Engineer: The target is a bacterial RusA family crossover junction endodeoxyribonuclease, and the binder is an 86-residue minibinder.

Target sequence: MNRRIEFEVYGEPKGQPRARACIRGQHAAVYDPGTADAWKFAVRAAAKDAAGAAFVPFSGPVMLDLDVWIQRPKGHYSAAKTGGIKASAPMMPTGKPDCDNLAKAILDALTNAGIWLDDKQVTHLQVRKIYNTRGGARIVVEGIE

Starting binder sequence: QKYDDSFIRVPPKLFPDSDDVDSYVVWVSRPKDGKSKGAKSFVLRQKGNKYEPYFKGSGTDDELLKALKKKLPGSSKELDEFFSKL

Predicted structure:
């Protein structure tokens, strides 16, 4: 039977910030991604709590399934009090953050949460982003027998 | 540069408005070198498998402890002990 961790964490999803080959780590990129840090820390904290204090990191291959929720901008809604989503509003979020950068930020957070030993263990990765009323993500990690 | 992260789980029994909350997850992240002033704290409100931001702050240890005590009234003893171990 495969071990599985599944949880939802709310916040504003951010993509992994550009690491500027900070061999010295002195540019703003070292600490600049404050908003990315907040998202990644929330993911890390939620993952560690969801795994539990006695959790043993996955040591074999894992599957990672990510549903990322992008909060729909206010401008997509009709100004009327009963207003729904405007007919002209896009159905899907095609702007930033990009799916690959979203996945990188979550992979980093899960690594730092001690969910696995190394993110190379992820042999199956699925990432979707969709609009939602609140920003956040549903994260599923499952060990492969 | 790595950060030292410390964690405490605080039950919600002193908050009448949190009847459906299972816990508050309090994280404090401090730079490993111990000389940085950039300690950060995040608190998540846990309801089942759902985690919601409840508090975010940064500053000195004293500033964070004061802010956390305000956000988690009735947990001052647990927070004092937690910070004494950082």
């Amino acid at each position: 039977m495969n071990r599985r961790i599944e949880f939802e964490v709310y916040g504003e999803p951010k993509g992994q910030p550009r690491a500027r080959a900070c061999i010295r780590g002195q540019h703003a990129a070292v600490y600049d991604p404050g908003t990315a840090d907040a998202w990644k820390f929330a993911v890390r904290a939620a993952a560690k709590d969801a795994a539990g204090a006695a959790f043993v990191p996955f040591s074999g291959p894992v599957m990672l399934d990510l549903d990322v929720w992008i909060q729909r901008p206010k401008g997509h809604y009709s100004a009327a009090k009963t207003g729904g989503i405007k007919a002209s509003a896009p159905m899907m979020p095609t702007g930033k953050p990009d799916c690959d950068n979203l996945a990188k930020a979550i992979l980093d957070a899960l690594t730092n949460a001690g969910i696995w030993l190394d993110d190379k263990q992820v042999t199956h990765l699925q990432v979707r982003k969709i609009y939602n009323t609140r920003g956040g993500a549903r994260i599923v990690v499952e060990g492969i027998e | 540069q790595k950060y030292d992260d410390s964690f405490i789980r605080v039950p919600p029994k002193l908050f009448p408005d949190s009847d459906d909350v299972d816990s508050y997850v309090v994280w404090v992240s401090r730079p490993k070198d111990g000389k940085s002033k950039g300690a950060k704290s995040f608190v998540l409100r846990q309801k089942g498998n759902k985690y919601e931001p409840y508090f975010k702050g940064s500053g000195t240890d004293d500033e964070l402890l004061k802010a956390l005590k305000k956000k988690l009234p009735g947990s001052s003893k647990e927070l004092d002990e937690f910070f004494s171990k950082l």

Where do they meet?

Analyst: The site is mainly a target strand, Glu6 to Tyr10, and an alanine-rich helix spanning Asp37 to Ala50. The binder's fourth strand pairs with the target strand, while its other strands lie against the helix. All structures and effects on binding here are computed predictions, not measurements.

Engineer: The first step takes binder Pro53, which rests against target Tyr10, to Ser. What happens?

Analyst: Predicted binding is reduced. Serine only grazes Tyr10, and binder Tyr51 loses target Val9, although binder Ser29 gains a hydrogen bond to target Arg44. The proline ring probably supplies useful packing and rigidity.

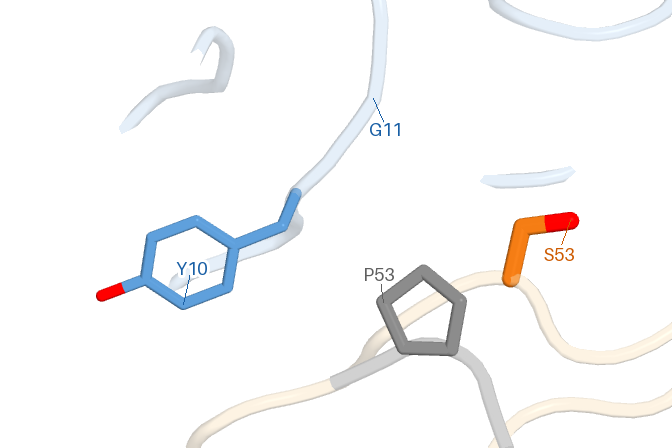
Pro53 to Ser near target Tyr10 and Gly11, with the old side chain gray, the new one orange and target residues blue. In every panel, a dashed line is a polar contact in that particular model; some don't hold up in repeat predictions, and the text doesn't count them.

Engineer: And Pro53 to Asp, beside the same tyrosine?

Analyst: Computed binding goes down sharply, and no reliable placement emerges for the binder. A charged group may be an even poorer substitute for the nonpolar ring.

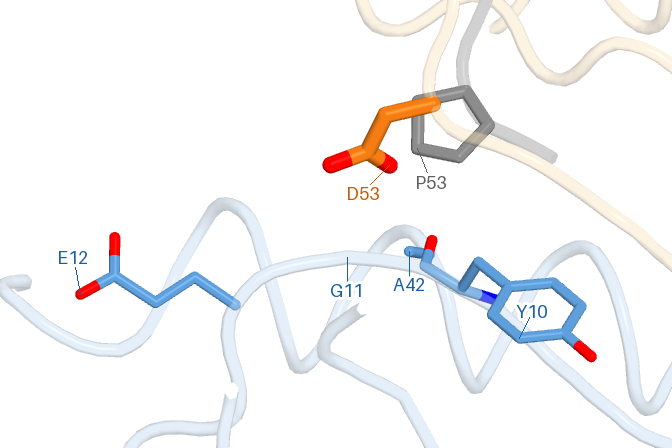
Pro53 to Asp, with target Tyr10, Gly11, Glu12 and Ala42.

Engineer: Binder Tyr51 touches target Phe7, Val9, Ala46, Asp49 and Ala50. It hydrogen-bonds to Asp49 and the Ala50 backbone, and its own backbone pairs with Glu8 and Tyr10. What about Tyr51 to Thr?

Analyst: That design is far less likely to bind, by the model, and its pose is uncertain. Threonine is presumably too short to bridge the target's strand and helix.

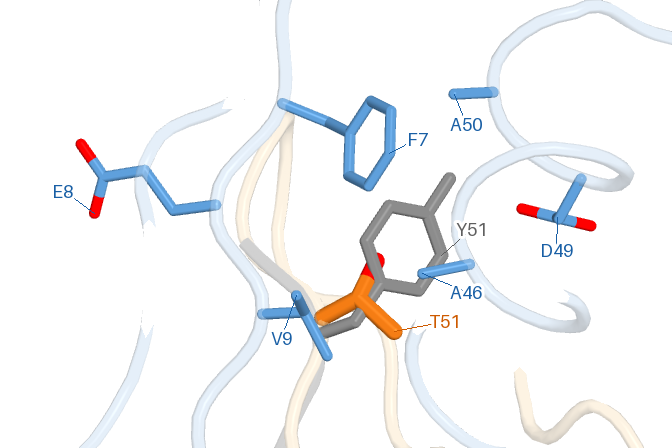
Tyr51 to Thr laid onto the earlier pose, with target Phe7, Val9, Ala46, Asp49 and Ala50.

Engineer: Binder Lys50 lies against target Glu8. How does Lys50 to Asn fare?

Analyst: The predicted effect is strongly negative. There is no trustworthy pose to inspect, but losing a long, positive side chain beside a glutamate is a plausible cause.

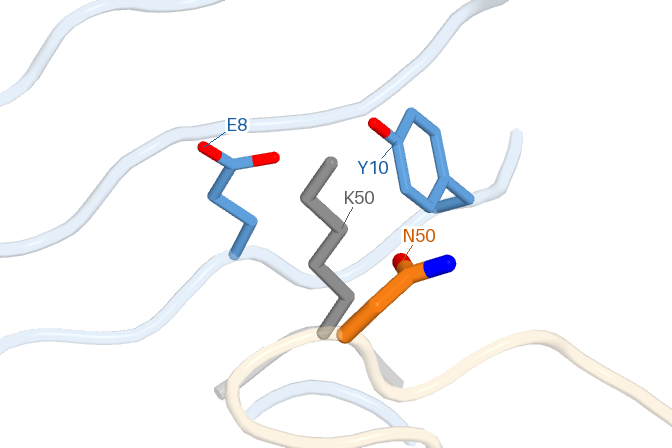
Lys50 to Asn laid onto the earlier pose, with target Glu8 and Tyr10.

Engineer: What about binder Ser29 to Asp, where the serine touches target Phe41?

Analyst: Predicted binding is about unchanged, so the mutation is not kept. Aspartate trades the Phe41 contact for a salt bridge with target Arg44, and the two may roughly cancel.

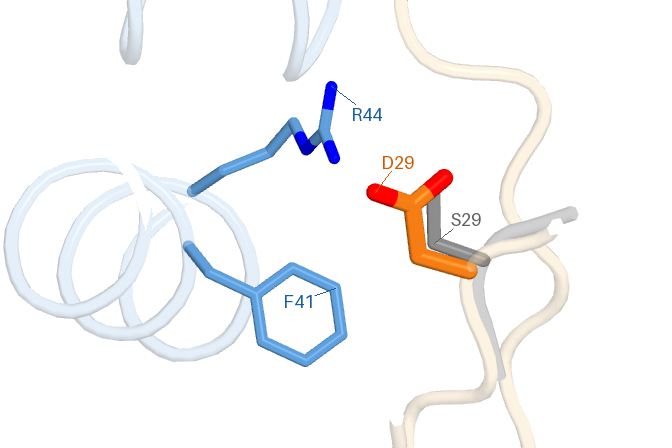
Ser29 to Asp, with target Phe41 and Arg44.

Engineer: Back at binder Tyr51, between the target's strand and helix, what does Tyr51 to Phe do?

Analyst: Predicted affinity is much lower. The binder shifts, and the ring now meets target Val9, Ala42, Ala45 and Ala46. The hydrogen bonds to Asp49 and Ala50 are gone, as is this residue's backbone pairing with Glu8. Since phenylalanine lacks only the hydroxyl, that group probably holds the ring in place.

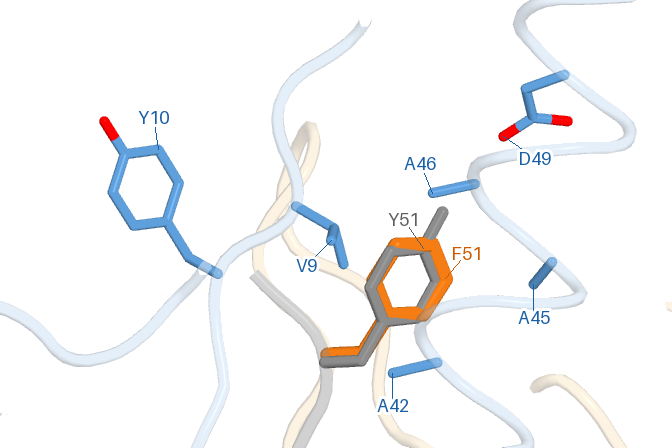
Tyr51 to Phe, with the old binder laid onto the new pose near target Val9, Tyr10, Ala46 and Asp49.

Engineer: Binder Asp5 forms a salt bridge with target Arg44. What follows from Asp5 to Pro?

Analyst: Computed binding stays about level. Proline makes no lasting target contact, which suggests that this salt bridge contributes little overall.

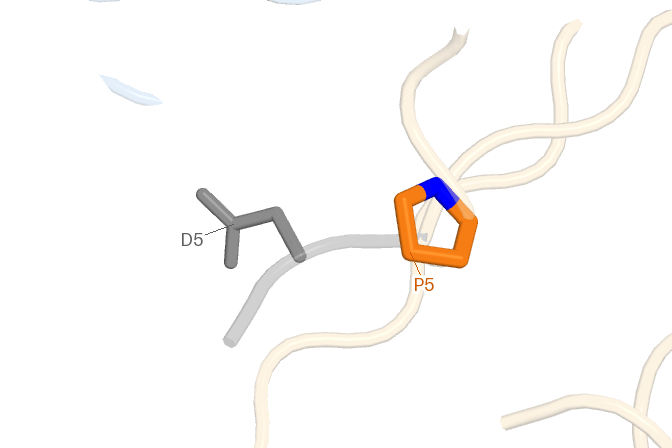
Asp5 to Pro, with the old binder laid onto the new pose and no target residue close enough to draw.

Engineer: Binder Leu44 covers target Ala42, Ala45 and Ala46. How about Leu44 to Tyr?

Analyst: The predicted effect is negative. Tyrosine keeps those contacts and adds a hydrogen bond to the Ala42 backbone, so the contacts don't explain the drop. The larger ring may fit less comfortably against the helix.

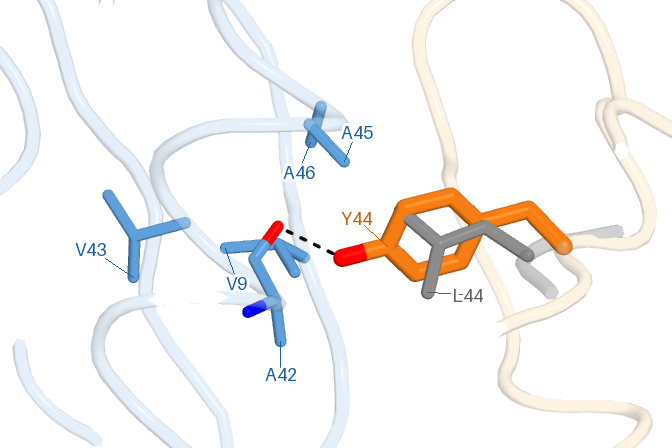
Leu44 to Tyr, with target Val9, Ala42, Ala45 and Ala46.

Engineer: Binder Lys56 only brushes target Ala38. What does Lys56 to Gln give?

Analyst: Predicted binding is improved, and this becomes the current lead. Glutamine settles against Ala38, perhaps because a neutral side chain suits that small nonpolar surface. Binder Ser29 also gains its hydrogen bond to target Arg44, though that appears in unfavorable variants too.

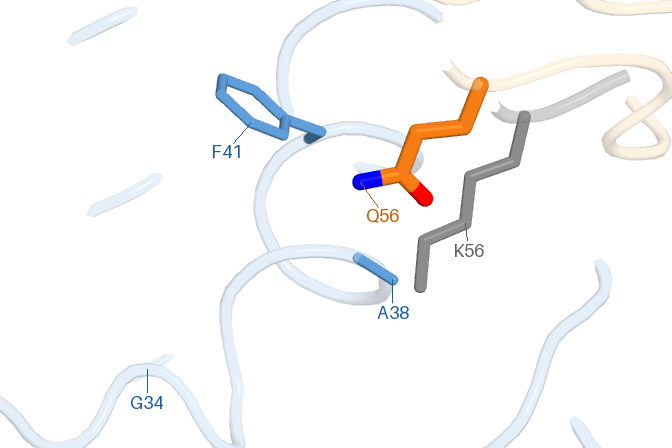
Lys56 to Gln, with target Gly34, Ala38 and Phe41.

Engineer: Binder Phe15 sits in a loop with no consistent target contact. What about Phe15 to Ile?

Analyst: Computed binding goes up, so Ile15 joins Gln56 in the current lead. Isoleucine has no consistent contact either, but binder Lys2 now touches target Asn112. Any benefit is probably indirect, and the contacts don't show how it arises.

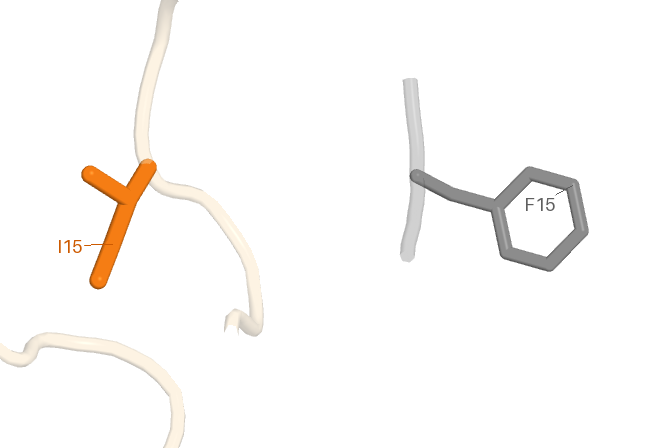
Phe15 to Ile, with the old binder laid onto the new pose and no target residue within drawing range.

Engineer: In that lead, binder Phe42 lies over target Ala38, Phe41 and Ala42. What does Phe42 to Tyr change?

Analyst: Predicted affinity is much the same, and the lead stands. Tyrosine touches the same residues, and its hydroxyl appears to add nothing useful.

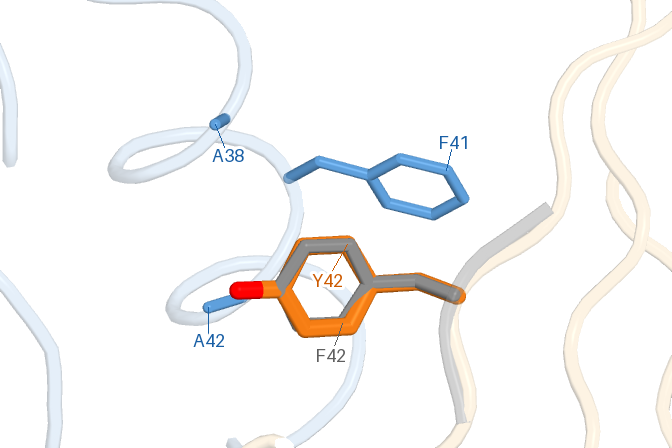
Phe42 to Tyr, with target Ala38, Phe41 and Ala42.

Engineer: And binder Lys2 to Asp, where the lysine meets target Asn112?

Analyst: By the model, this variant is less likely to bind. Aspartate holds no stable target contact. It may be too short, or its charge may be unwelcome near target Asp108.

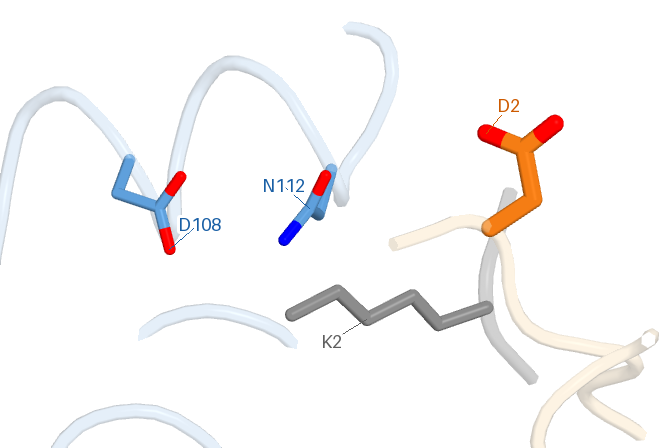
Lys2 to Asp, with target Asp108 and Asn112.

Engineer: Binder Pro53 still rests on target Tyr10. How does Pro53 to Trp do?

Analyst: Predicted affinity is lower. Despite its size, tryptophan hardly reaches Tyr10. Taken with serine and aspartate, this suggests that proline's particular shape or backbone restraint is what matters.

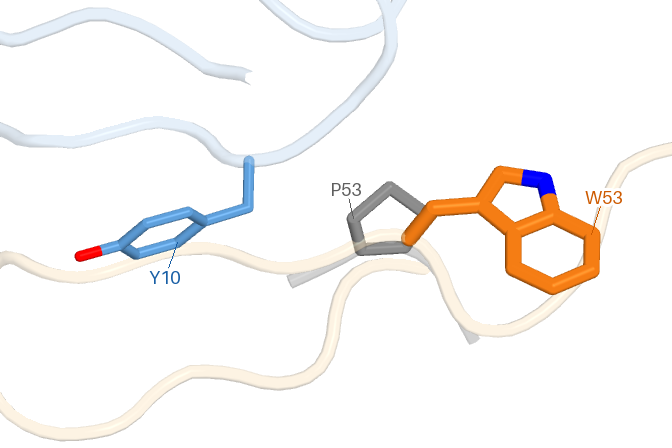
Pro53 to Trp, with target Tyr10.

Engineer: What about binder Phe42 to Leu, on that patch of target Ala38, Phe41 and Ala42?

Analyst: The predicted effect is strongly positive, and Leu42 enters the current lead. Leucine keeps Phe41 and Ala42, while Ala38 is contacted by binder Gln56. A smaller, branched side chain may let the sheet sit against the helix more snugly than either aromatic ring does.

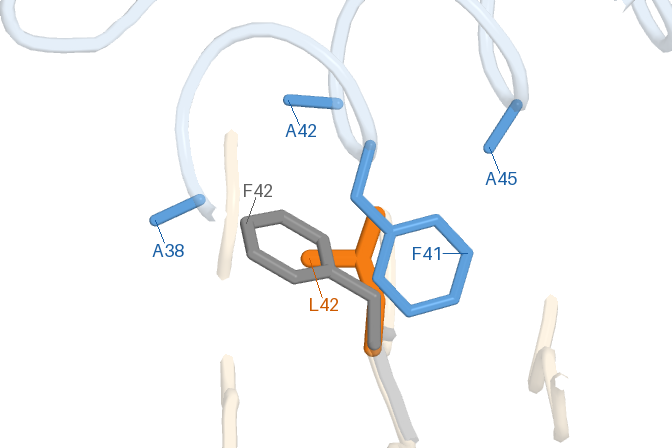
Phe42 to Leu, with target Ala38, Phe41, Ala42 and Ala45.

Engineer: The next step is binder Lys50 to Arg, at the contact with target Glu8. What is the result?

Analyst: Predicted binding is essentially unchanged, so lysine stays. Arginine also lies against Glu8, consistent with either long, positive side chain serving here.

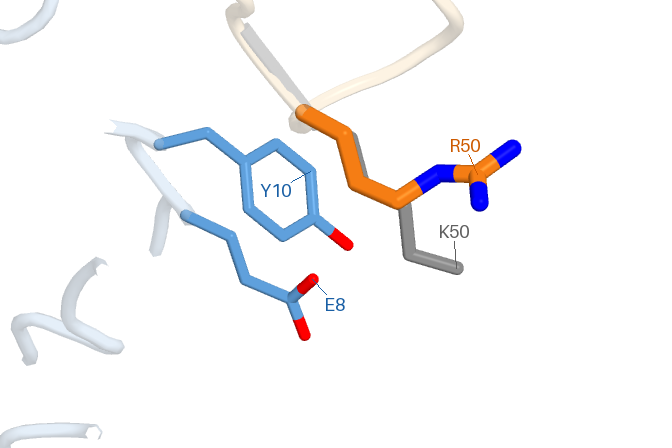
Lys50 to Arg, with target Glu8 and Tyr10.

Engineer: Binder Gln1 skims target Thr111 through Gly114. What happens with Gln1 to Arg?

Analyst: The predicted effect is about neutral. Arginine makes only a glancing contact with Asn112, so this terminal position probably bears little load.

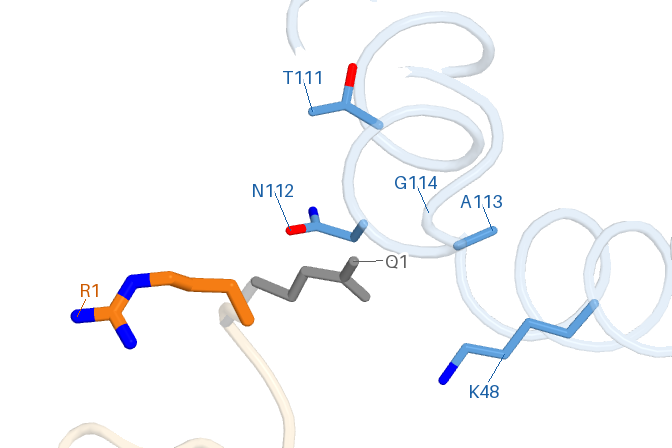
Gln1 to Arg, with target Lys48 and Thr111 through Gly114.

Engineer: And binder Lys50 to Glu, again beside target Glu8?

Analyst: Computed binding goes down steeply. The binder moves, and Glu50 instead touches target Tyr10 and forms a salt bridge with Arg134. Binder Tyr3 loses target Arg44 and Asn112, and binder Asp5 loses a salt bridge with target Lys48. Repulsion from Glu8 would fit, given the asparagine and arginine results.

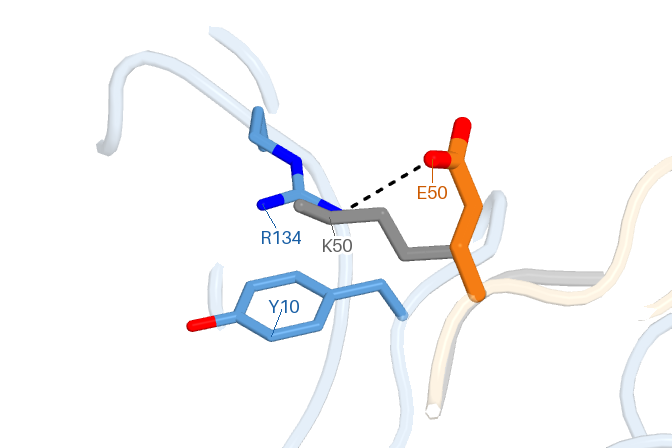
Lys50 to Glu, with the old binder laid onto the new pose near target Tyr10 and Arg134.

Engineer: Binder Ser29 now touches target Phe41 and hydrogen-bonds to Arg44. What about Ser29 to Tyr?

Analyst: Predicted binding is greatly reduced. Tyrosine keeps Phe41 but loses the hydrogen bond. Binder Tyr3 comes away from target Arg44 and Asn112, and binder Lys40 loses its salt bridge with target Asp37. Since aspartate is tolerated in the starting design, bulk is the likely problem.

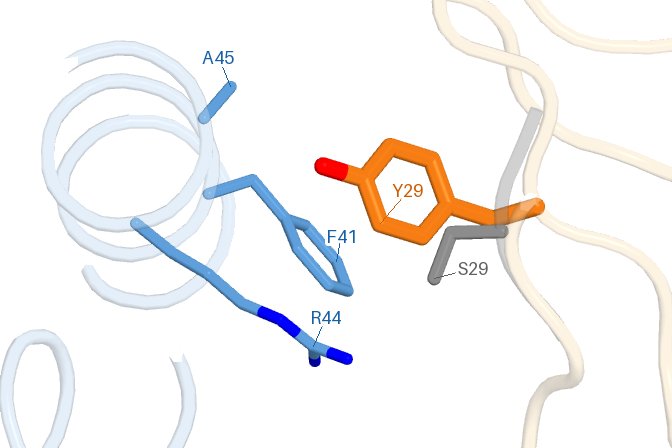
Ser29 to Tyr, with target Phe41, Arg44 and Ala45.

Engineer: Binder Ser41 has only faint contact with target Phe41. What does Ser41 to Met do?

Analyst: Computed binding holds about steady, and the mutation is not kept. Methionine's contact is just as faint, probably because it points away from the interface. Elsewhere, binder Asn49 gains packing against target Glu6, while binder Gln56 loses target Ala38.

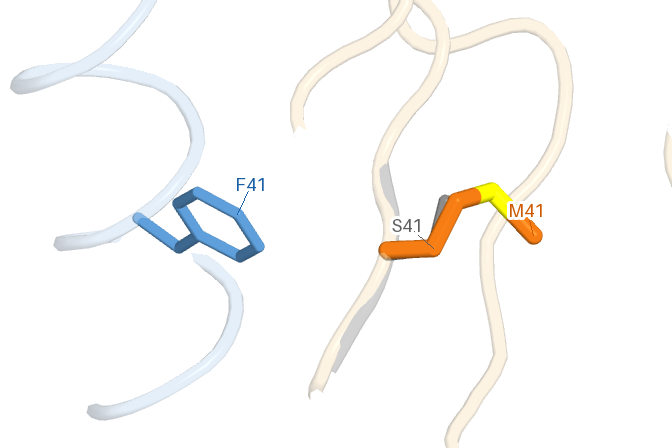
Ser41 to Met, with target Phe41.

Engineer: Which design comes out best overall?

Analyst: The one carrying Lys56 to Gln, Phe15 to Ile and Phe42 to Leu. Its predicted affinity is far higher than the starting design's, and its interface is modelled with confidence.

Final binder sequence: QKYDDSFIRVPPKLIPDSDDVDSYVVWVSRPKDGKSKGAKSLVLRQKGNKYEPYFQGSGTDDELLKALKKKLPGSSKELDEFFSKL

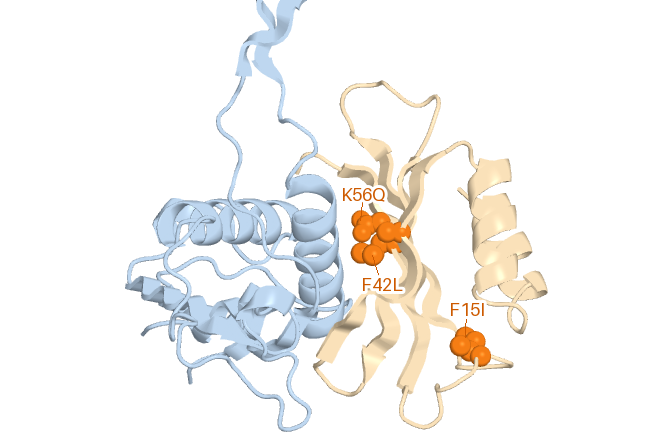
The final complex, with the target pale blue, the binder pale orange and the side chains that differ from the start as orange spheres.

Engineer: So what does this target want from a binder?

Analyst: Along the target strand, the predictions favor backbone pairing supported by specific binder side chains. Position 51 wants tyrosine, with its ring between strand and helix and its hydroxyl available to target Asp49 and Ala50. Position 50 wants lysine or arginine beside target Glu8, and position 53 wants proline against target Tyr10.

Against the helix, they favor moderate size: leucines at binder positions 42 and 44 over the alanine-rich face, a small polar residue at 29 near target Arg44, and glutamine at 56 near target Ala38. They also prefer lysine to aspartate at 2 and, away from the interface, isoleucine to phenylalanine at 15. Binder Trp27 covers target Phe41, Ala45 and Lys48, while binder Arg9, Lys40 and Glu52 form salt bridges with target Asp49, Asp37 and Arg134 respectively, though no mutation tests these.

The predictions disfavor aromatic bulk at binder positions 29, 42 and 44, loss of the positive charge at 50, and replacement of Tyr51 or Pro53. A new hydrogen bond or salt bridge does not by itself promise higher predicted affinity on this surface.